Editing a nanobody against an ArnR1-like protein

The target is an ArnR1-like winged helix-turn-helix domain-containing protein from the TACK group.

Target sequence: MRRKYRSHVGILLDILRAIDSEGRATISRIILIANIPYERLKPYLEKLLREGYIREVFESEKKLYEVTEKGYKLMHELQMIKRVFDRLGFPL

Starting nanobody, numbered sequentially rather than by an antibody scheme: QVQLVESGGGLVQAGGSLRLSCAASGFTFSITRMAWYRQAPGKEREWVAAIQPKNDYTKYADSVKGRFTISRDNAKNTVYLQMNSLKPEDTAVYYCYVNSQDIYWGQGTQVTVSA

Predicted starting complex, target first:
């Protein structure tokens, strides 16, 4: 069940899953897939970059994002939490 | 319903080769990025390789670059992992993976590399 507001855990998972599903994702693709406007996305991306969960890559003059090996571990930890919440009927 | 069924695992001597297959169903395979993970005894599951829907874009974990090759056959809805120059460190259960509507894992196939 989709809520108007998501937890930080839910948003982080949606961003990481969006990038993972693309392999390398533009900001526009992350906004679309994770359903999050740029102004809300920006601080999450900055934290994920700073902590090494994602990295910037440049391909044909485009800035893209990709999940790092550290980021894959975080994403799957958050996914485990989401599955527990879904089982309980509490959306993140 | 998404199903991922791995096959091709087995016992092989160091320096040898194996080819894993993953038969996929329940989603539009031809437009979906696919990946392999592995989990060695006592360790966390780790990403190994990924392939975009078109066969011309692949990525590998540093530990397997140059030895493993991921490929796909969209007509057969199958992803492959060719593993060459195998080392005992490659011993693990290998899992097919997709991130689509949700994250799905196969049941895994055991690869054992003896010295």
């Amino acid at each position: 069940m989709r809520r108007k507001y998501r937890s930080h855990v839910g948003i982080l998972l949606d961003i990481l899953r969006a990038i993972d599903s693309e392999g390398r994702a533009t900001i526009s693709r992350i906004i679309l897939i994770a359903n999050i406007p740029y102004e809300r996305l920006k601080p999450y991306l900055e934290k994920l970059l700073r902590e090494g969960y994602i990295r910037e890559v440049f391909e044909s003059e485009k800035k893209l994002y990709e999940v790092t090996e550290k980021g894959y571990k975080l994403m799957h930890e958050l996914q485990m939490i989401k599955r527990v919440f879904d089982r309980l009927g509490f959306p993140l | 319903q998404v199903q991922l069924v791995e096959s091709g695992g087995g016992l092989v001597q160091a320096g040898g080769s194996l080819r894993l297959s993953c038969a996929a169903s329940g989603f539009t395979f031809s437009i979906t990025r696919m990946a392999w993970y592995r989990q060695a005894p006592g360790k966390e599951r780790e990403w190994v390789a990924a392939i975009q829907p078109k066969n011309d874009y692949t990525k590998y974990a540093d530990s397997v670059k140059g030895r493993f090759t991921i490929s796909r056959d969209n007509a057969k809805n199958t992803v492959y992992l060719q593993m060459n120059s195998l080392k005992p460190e490659d011993t693990a259960v290998y899992y097919c993976y997709v991130n689509s509507q949700d994250i799905y894992w196969g049941q895994g196939t055991q690869v054992t590399v003896s010295a």

All structures and binding outcomes here are predictions from modeled interfaces, not measurements.

Round 1 tries Y97R in the binder's CDR3 loop, and it scores level with the starting design. Tyr97 hydrogen-bonds to target Asp20 and rests against target His76. Arginine forms a salt bridge with Asp20 but loses His76, and the nanobody docks differently. The starting design remains the incumbent, the best so far and the base for further edits.

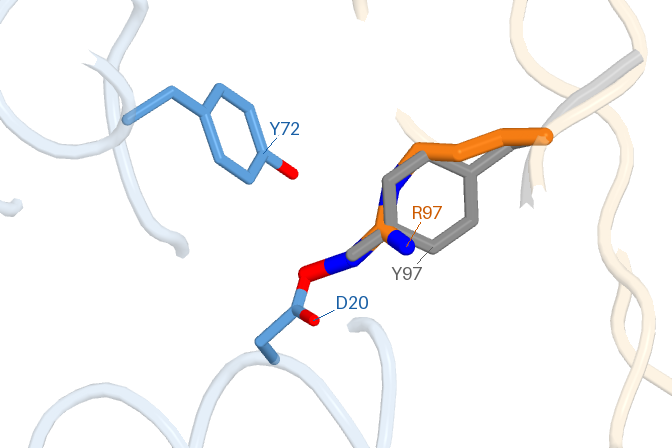
Y97R near target Asp20 and Tyr72, with the old binder overlaid on the new pose, the old side chain gray, the new one orange and target residues blue. Throughout, dashed lines are the polar contacts of just the one model drawn; a bond that most other predictions lack is treated as absent in the text.

Round 2, N99A/S100A/I103K in CDR3, is predicted to diminish binding sharply. In the incumbent, Asn99 hydrogen-bonds to target Arg17 and Asp20, the Ser100 backbone bonds to Arg17, and Ile103 lies against target Arg17, His76 and Gln79. The variant has no reliable pose. Lost hydrogen bonds and a positive charge near Arg17 may both hurt, but their effects cannot be separated.

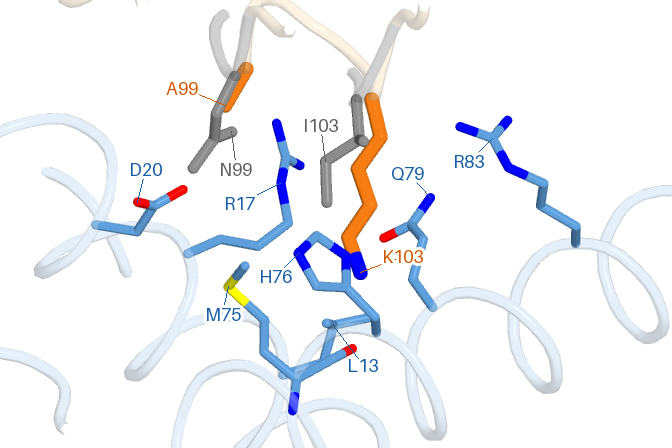
N99A/I103K overlaid on the earlier pose, with target residues including Arg17, Asp20, His76 and Gln79.

In round 3, S100E scores below the incumbent. The binder's backbone hydrogen bond to target Arg17 disappears, and glutamate finds no lasting partner despite its complementary charge. Loop shape may matter more than charge here.

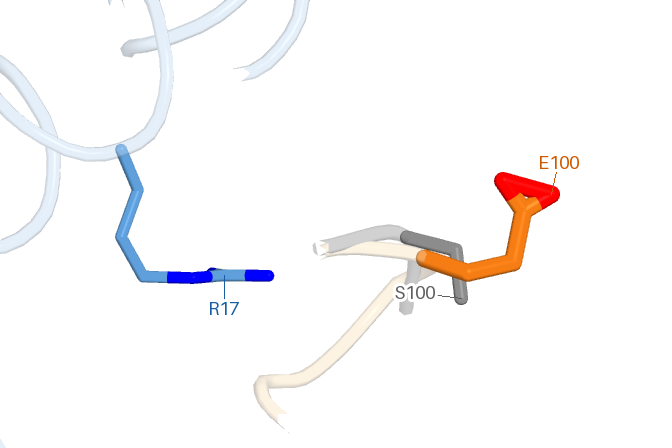
S100E beside target Arg17.

Round 4 moves one place along CDR3 with Q101D, which is predicted to boost binding. Glutamine and aspartate both only graze target Arg17, so direct contacts do not explain the gain, though longer-range attraction to the arginine might. Asp101 joins the incumbent.

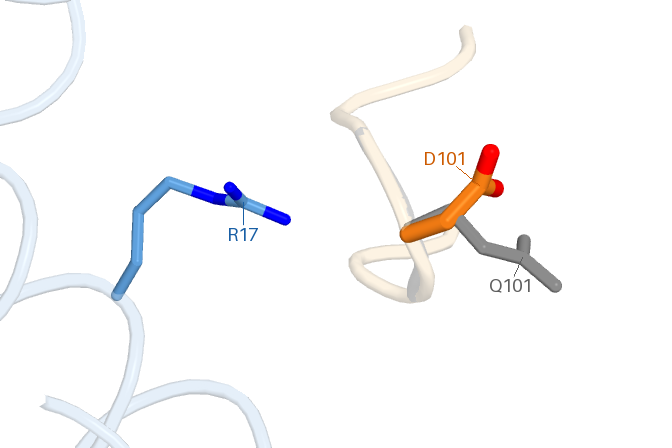
Q101D beside target Arg17.

Round 5 combines R33D/S100L/D101E and scores far below the incumbent. Arg33, in the binder's CDR1, forms a salt bridge with target Asp20 and hydrogen-bonds to its backbone, so aspartate could turn attraction into repulsion. The other edits sit near target Arg17, however, and without a dependable pose the cause stays open.

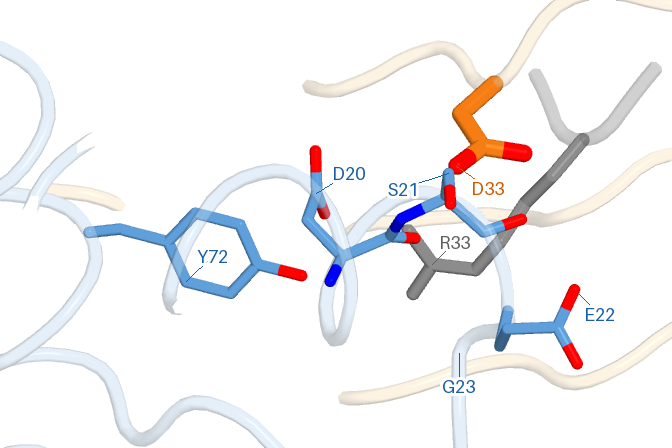
R33D with target Asp20 through Gly23 and Tyr72.

With R33F/Y57Q/Y97K, round 6 leaves predicted binding about the same. In a different pose, binder Phe33 leans on target Asp20 and Ser21, while binder Lys97 takes over the salt bridge to Asp20. Gln57 in CDR2 gives up the tyrosine's hold on target Arg24. Gains and losses may cancel, and the incumbent stays.

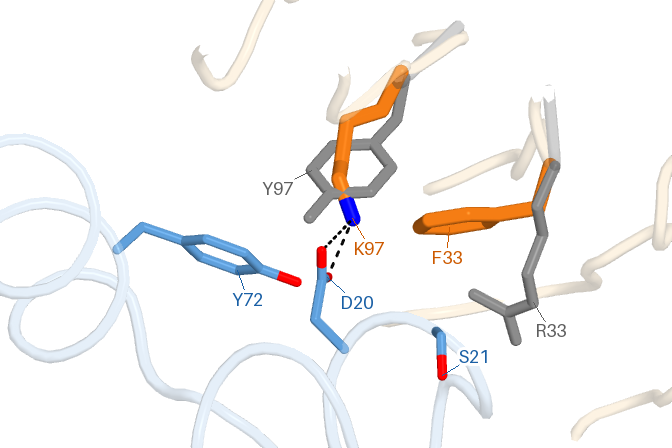
R33F/Y97K near target Asp20, Ser21 and Tyr72, with the old binder overlaid on the new pose.

Round 7 makes the CDR2 edit Q52Y, which is predicted to diminish binding greatly. Gln52 hydrogen-bonds to the backbone of target Glu22, whereas tyrosine covers target Gly23 and bonds to target Tyr72. Meanwhile, binder Arg33 loses Gly23 and its bond to the target's Asp20 backbone, and binder Tyr97 loses its bond to Asp20. The ring plausibly competes with Arg33 for space.

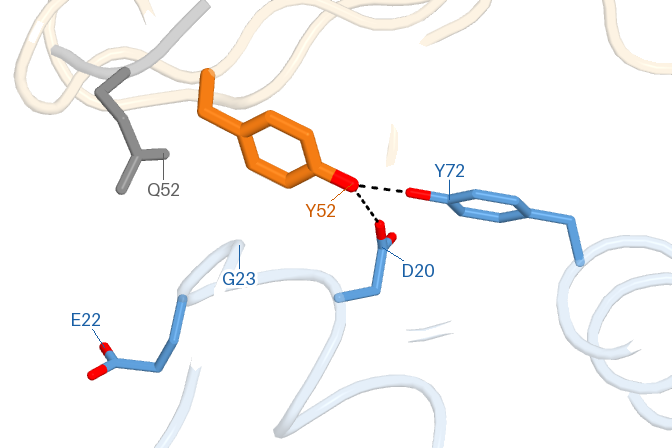
Q52Y with target Asp20, Glu22, Gly23 and Tyr72.

In round 8, R33S/Q52H/N99L scores far below the incumbent. The edits span all three CDRs and replace side chains that bond to target Arg17, Asp20 and Glu22. No trustworthy pose emerges, perhaps because so much of this polar network changes at once.

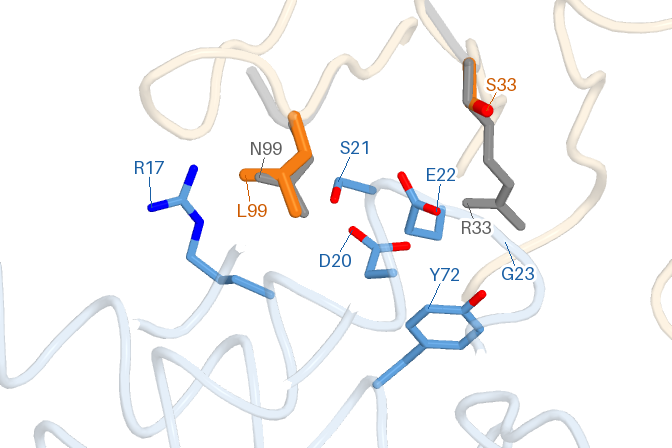
R33S/N99L overlaid on the earlier pose, with target Arg17, Asp20 through Gly23 and Tyr72.

Round 9 changes CDR3 with Y97W/S100N/D102L and is predicted to diminish binding steeply. Leucine cannot reproduce binder Asp102's salt bridge to target Arg83, and tryptophan lacks the hydroxyl that binder Tyr97 offers target Asp20. Either could matter, but the pose is too uncertain to say.

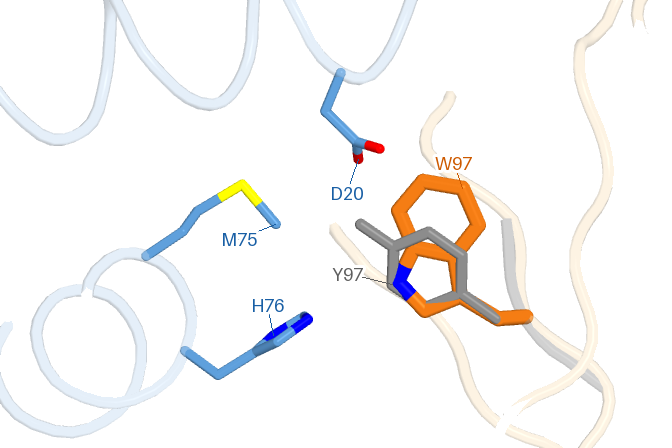
Y97W overlaid on the earlier pose, with target Asp20, Met75 and His76.

I103M, in round 10, scores below the incumbent. Binder Ile103 sits against target Arg17, His76 and Gln79, while the more flexible methionine settles on target Tyr72, Met75 and His76. The pose shifts and binder Arg33 loses its salt bridge to target Asp20, which may account for the drop.

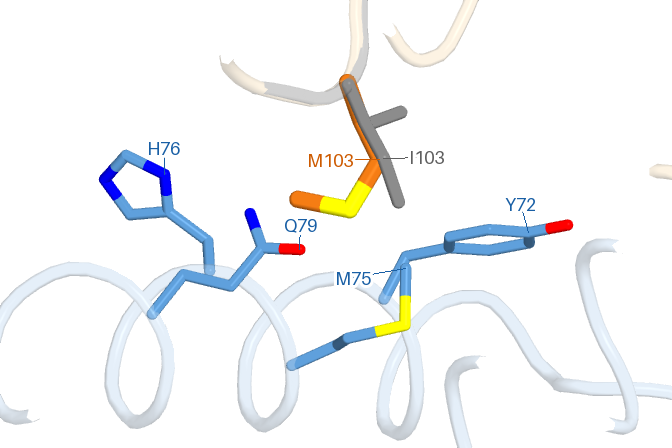
I103M near target Tyr72, Met75, His76 and Gln79, with the old binder overlaid on the new pose.

Round 11 tries R33N/Q52Y/D56N, and the combination is predicted to boost binding. Binder Asn33 hydrogen-bonds to target Asp20 in place of the salt bridge. Binder Tyr52 lies over target Gly23 and bonds to both target Asp20 and Tyr72, while CDR2 position 56 makes no lasting contact before or after. Since Q52Y alone fares badly, the shorter residue at 33 probably makes room for the ring, although no variant isolates that effect. All three edits carry forward.

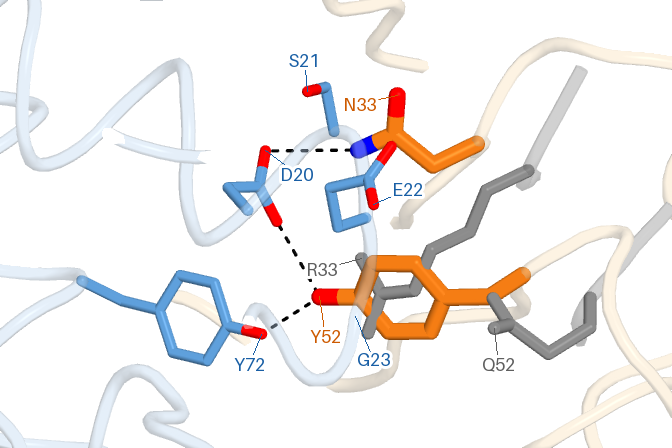
R33N/Q52Y with target Asp20 through Gly23 and Tyr72.

Round 12, T28I in CDR1, scores on a par with the new incumbent. Neither threonine nor isoleucine engages the target consistently, and the edit is not kept.

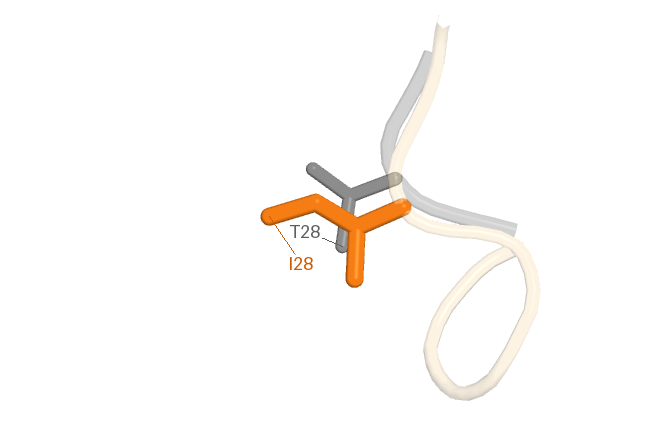
T28I, with no target residue near enough to draw.

In round 13, N33R/Y52T/I103G scores far below the incumbent. Binder Arg33 regains the salt bridge to target Asp20 but comes close to the like charge of target Arg17. Threonine loses the tyrosine's bonds to target Asp20 and Tyr72, and glycine has no side chain to set against target Arg17 and Gln79. The restored bridge apparently cannot make up for these changes.

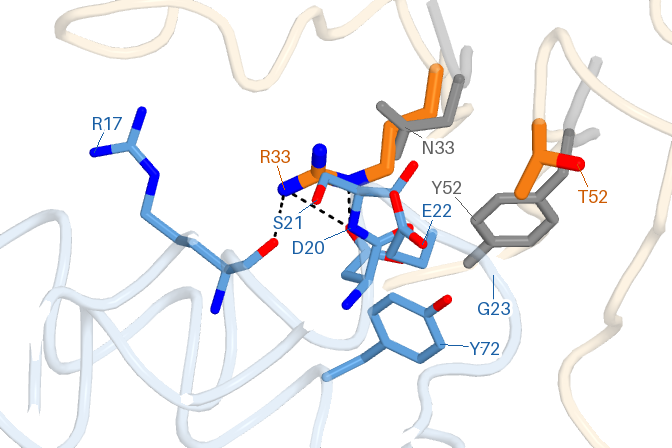
N33R/Y52T with target Arg17, Asp20 through Gly23 and Tyr72.

Round 14 brings F29S/N99D/I103M, which scores above the incumbent. Binder Asp99 trades asparagine's hydrogen bonds for a salt bridge with target Arg17. Binder Met103 keeps the isoleucine's contact with target Arg17 and Gln79, reaches hydrophobic target Leu13, and bonds to Gln79 through its own backbone. CDR1 position 29 has no stable contact either way, while binder Lys54 gains a salt bridge to target Glu22.

Methionine sits differently than in round 10, which suggests that its value depends on the surrounding residues. The credit belongs to the set, and all three edits enter the incumbent.

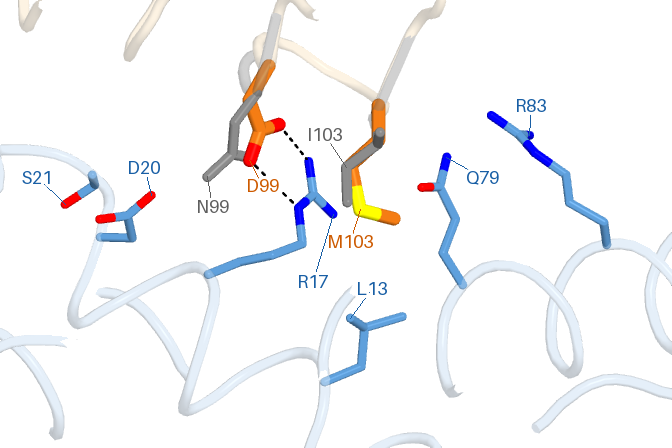
N99D/I103M with target residues including Leu13, Arg17, Asp20 and Gln79.

Y52H/D99L/M103I, in round 15, is predicted to diminish binding markedly. Histidine bonds to the backbone of target Asp20 but loses target Tyr72. Leucine replaces the salt bridge to target Arg17 with a greasy side chain among polar residues, and isoleucine no longer reaches target Leu13. Each is a plausible cost.

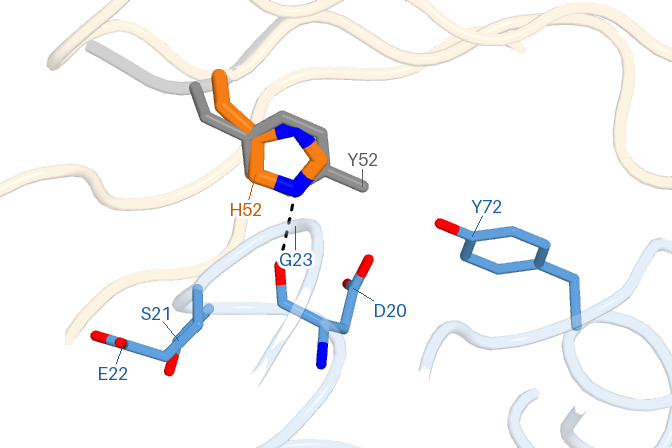
Y52H with target Asp20 through Gly23 and Tyr72.

Round 16 tests S100T, which scores about even with the incumbent and is not kept. The binder's backbone bond to target Arg17 survives, as it does not with glutamate. A small hydroxyl-bearing side chain seems to suit this part of CDR3.

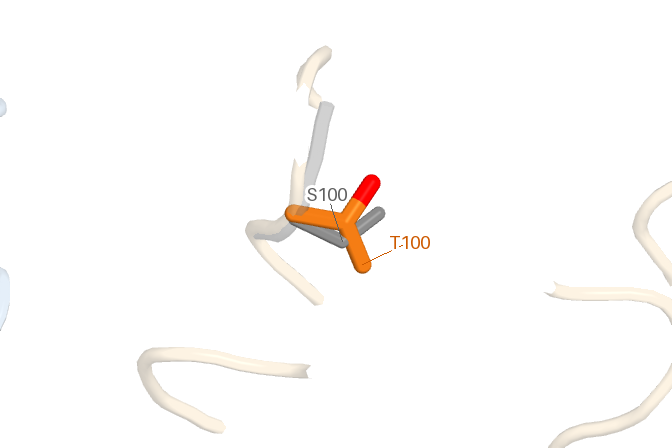
S100T, shown without target residues.

In round 17, Y52R scores below the incumbent. Arginine bonds to the backbone of target Ser21 and Glu22 but gives up the tyrosine's links to target Asp20 and Tyr72. Binder Lys54 also loses its salt bridge to Glu22. The new bonds appear to be a poor trade.

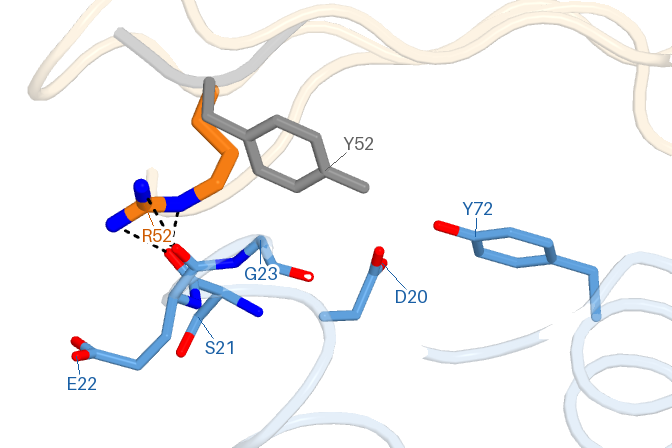
Y52R with target Asp20 through Gly23 and Tyr72.

The best design overall is the one from round 14, carrying F29S/R33N/Q52Y/D56N/N99D/Q101D/I103M. It scores far above the start, and its interface is modeled with confidence.

Final sequence: QVQLVESGGGLVQAGGSLRLSCAASGFTSSITNMAWYRQAPGKEREWVAAIYPKNNYTKYADSVKGRFTISRDNAKNTVYLQMNSLKPEDTAVYYCYVDSDDMYWGQGTQVTVSA

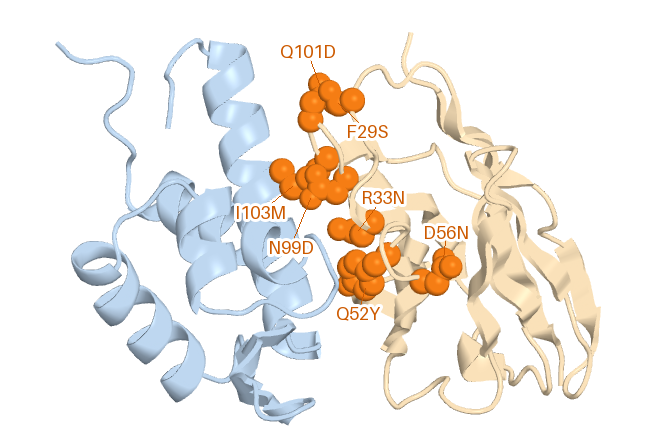
The final complex, with the target pale blue, the binder pale orange and side chains that differ from the start as orange spheres.

Against this target, the predictions favor a tyrosine at binder position 52 that covers target Gly23 and links target Asp20 to Tyr72, paired with a compact polar residue such as asparagine at 33. Around target Arg17, they favor aspartates at binder positions 99 and 101, serine or threonine at 100, and a hydrophobic side chain at 103. Support for Asp99 and Met103 comes only from a combined set of edits.

Unedited binder residues complete the modeled interface. Lys54 pairs with target Glu22, Trp47 rests on target Glu69 and Tyr72, and Trp105 meets target His76 and Gln79.

In the binder, the predictions disfavor Tyr52 alongside Arg33, arginine at 52, glutamate at 100, and Met103 without the accompanying changes. Every variant with a nonpolar residue at 99 also scores far below its incumbent, though each carries other edits too.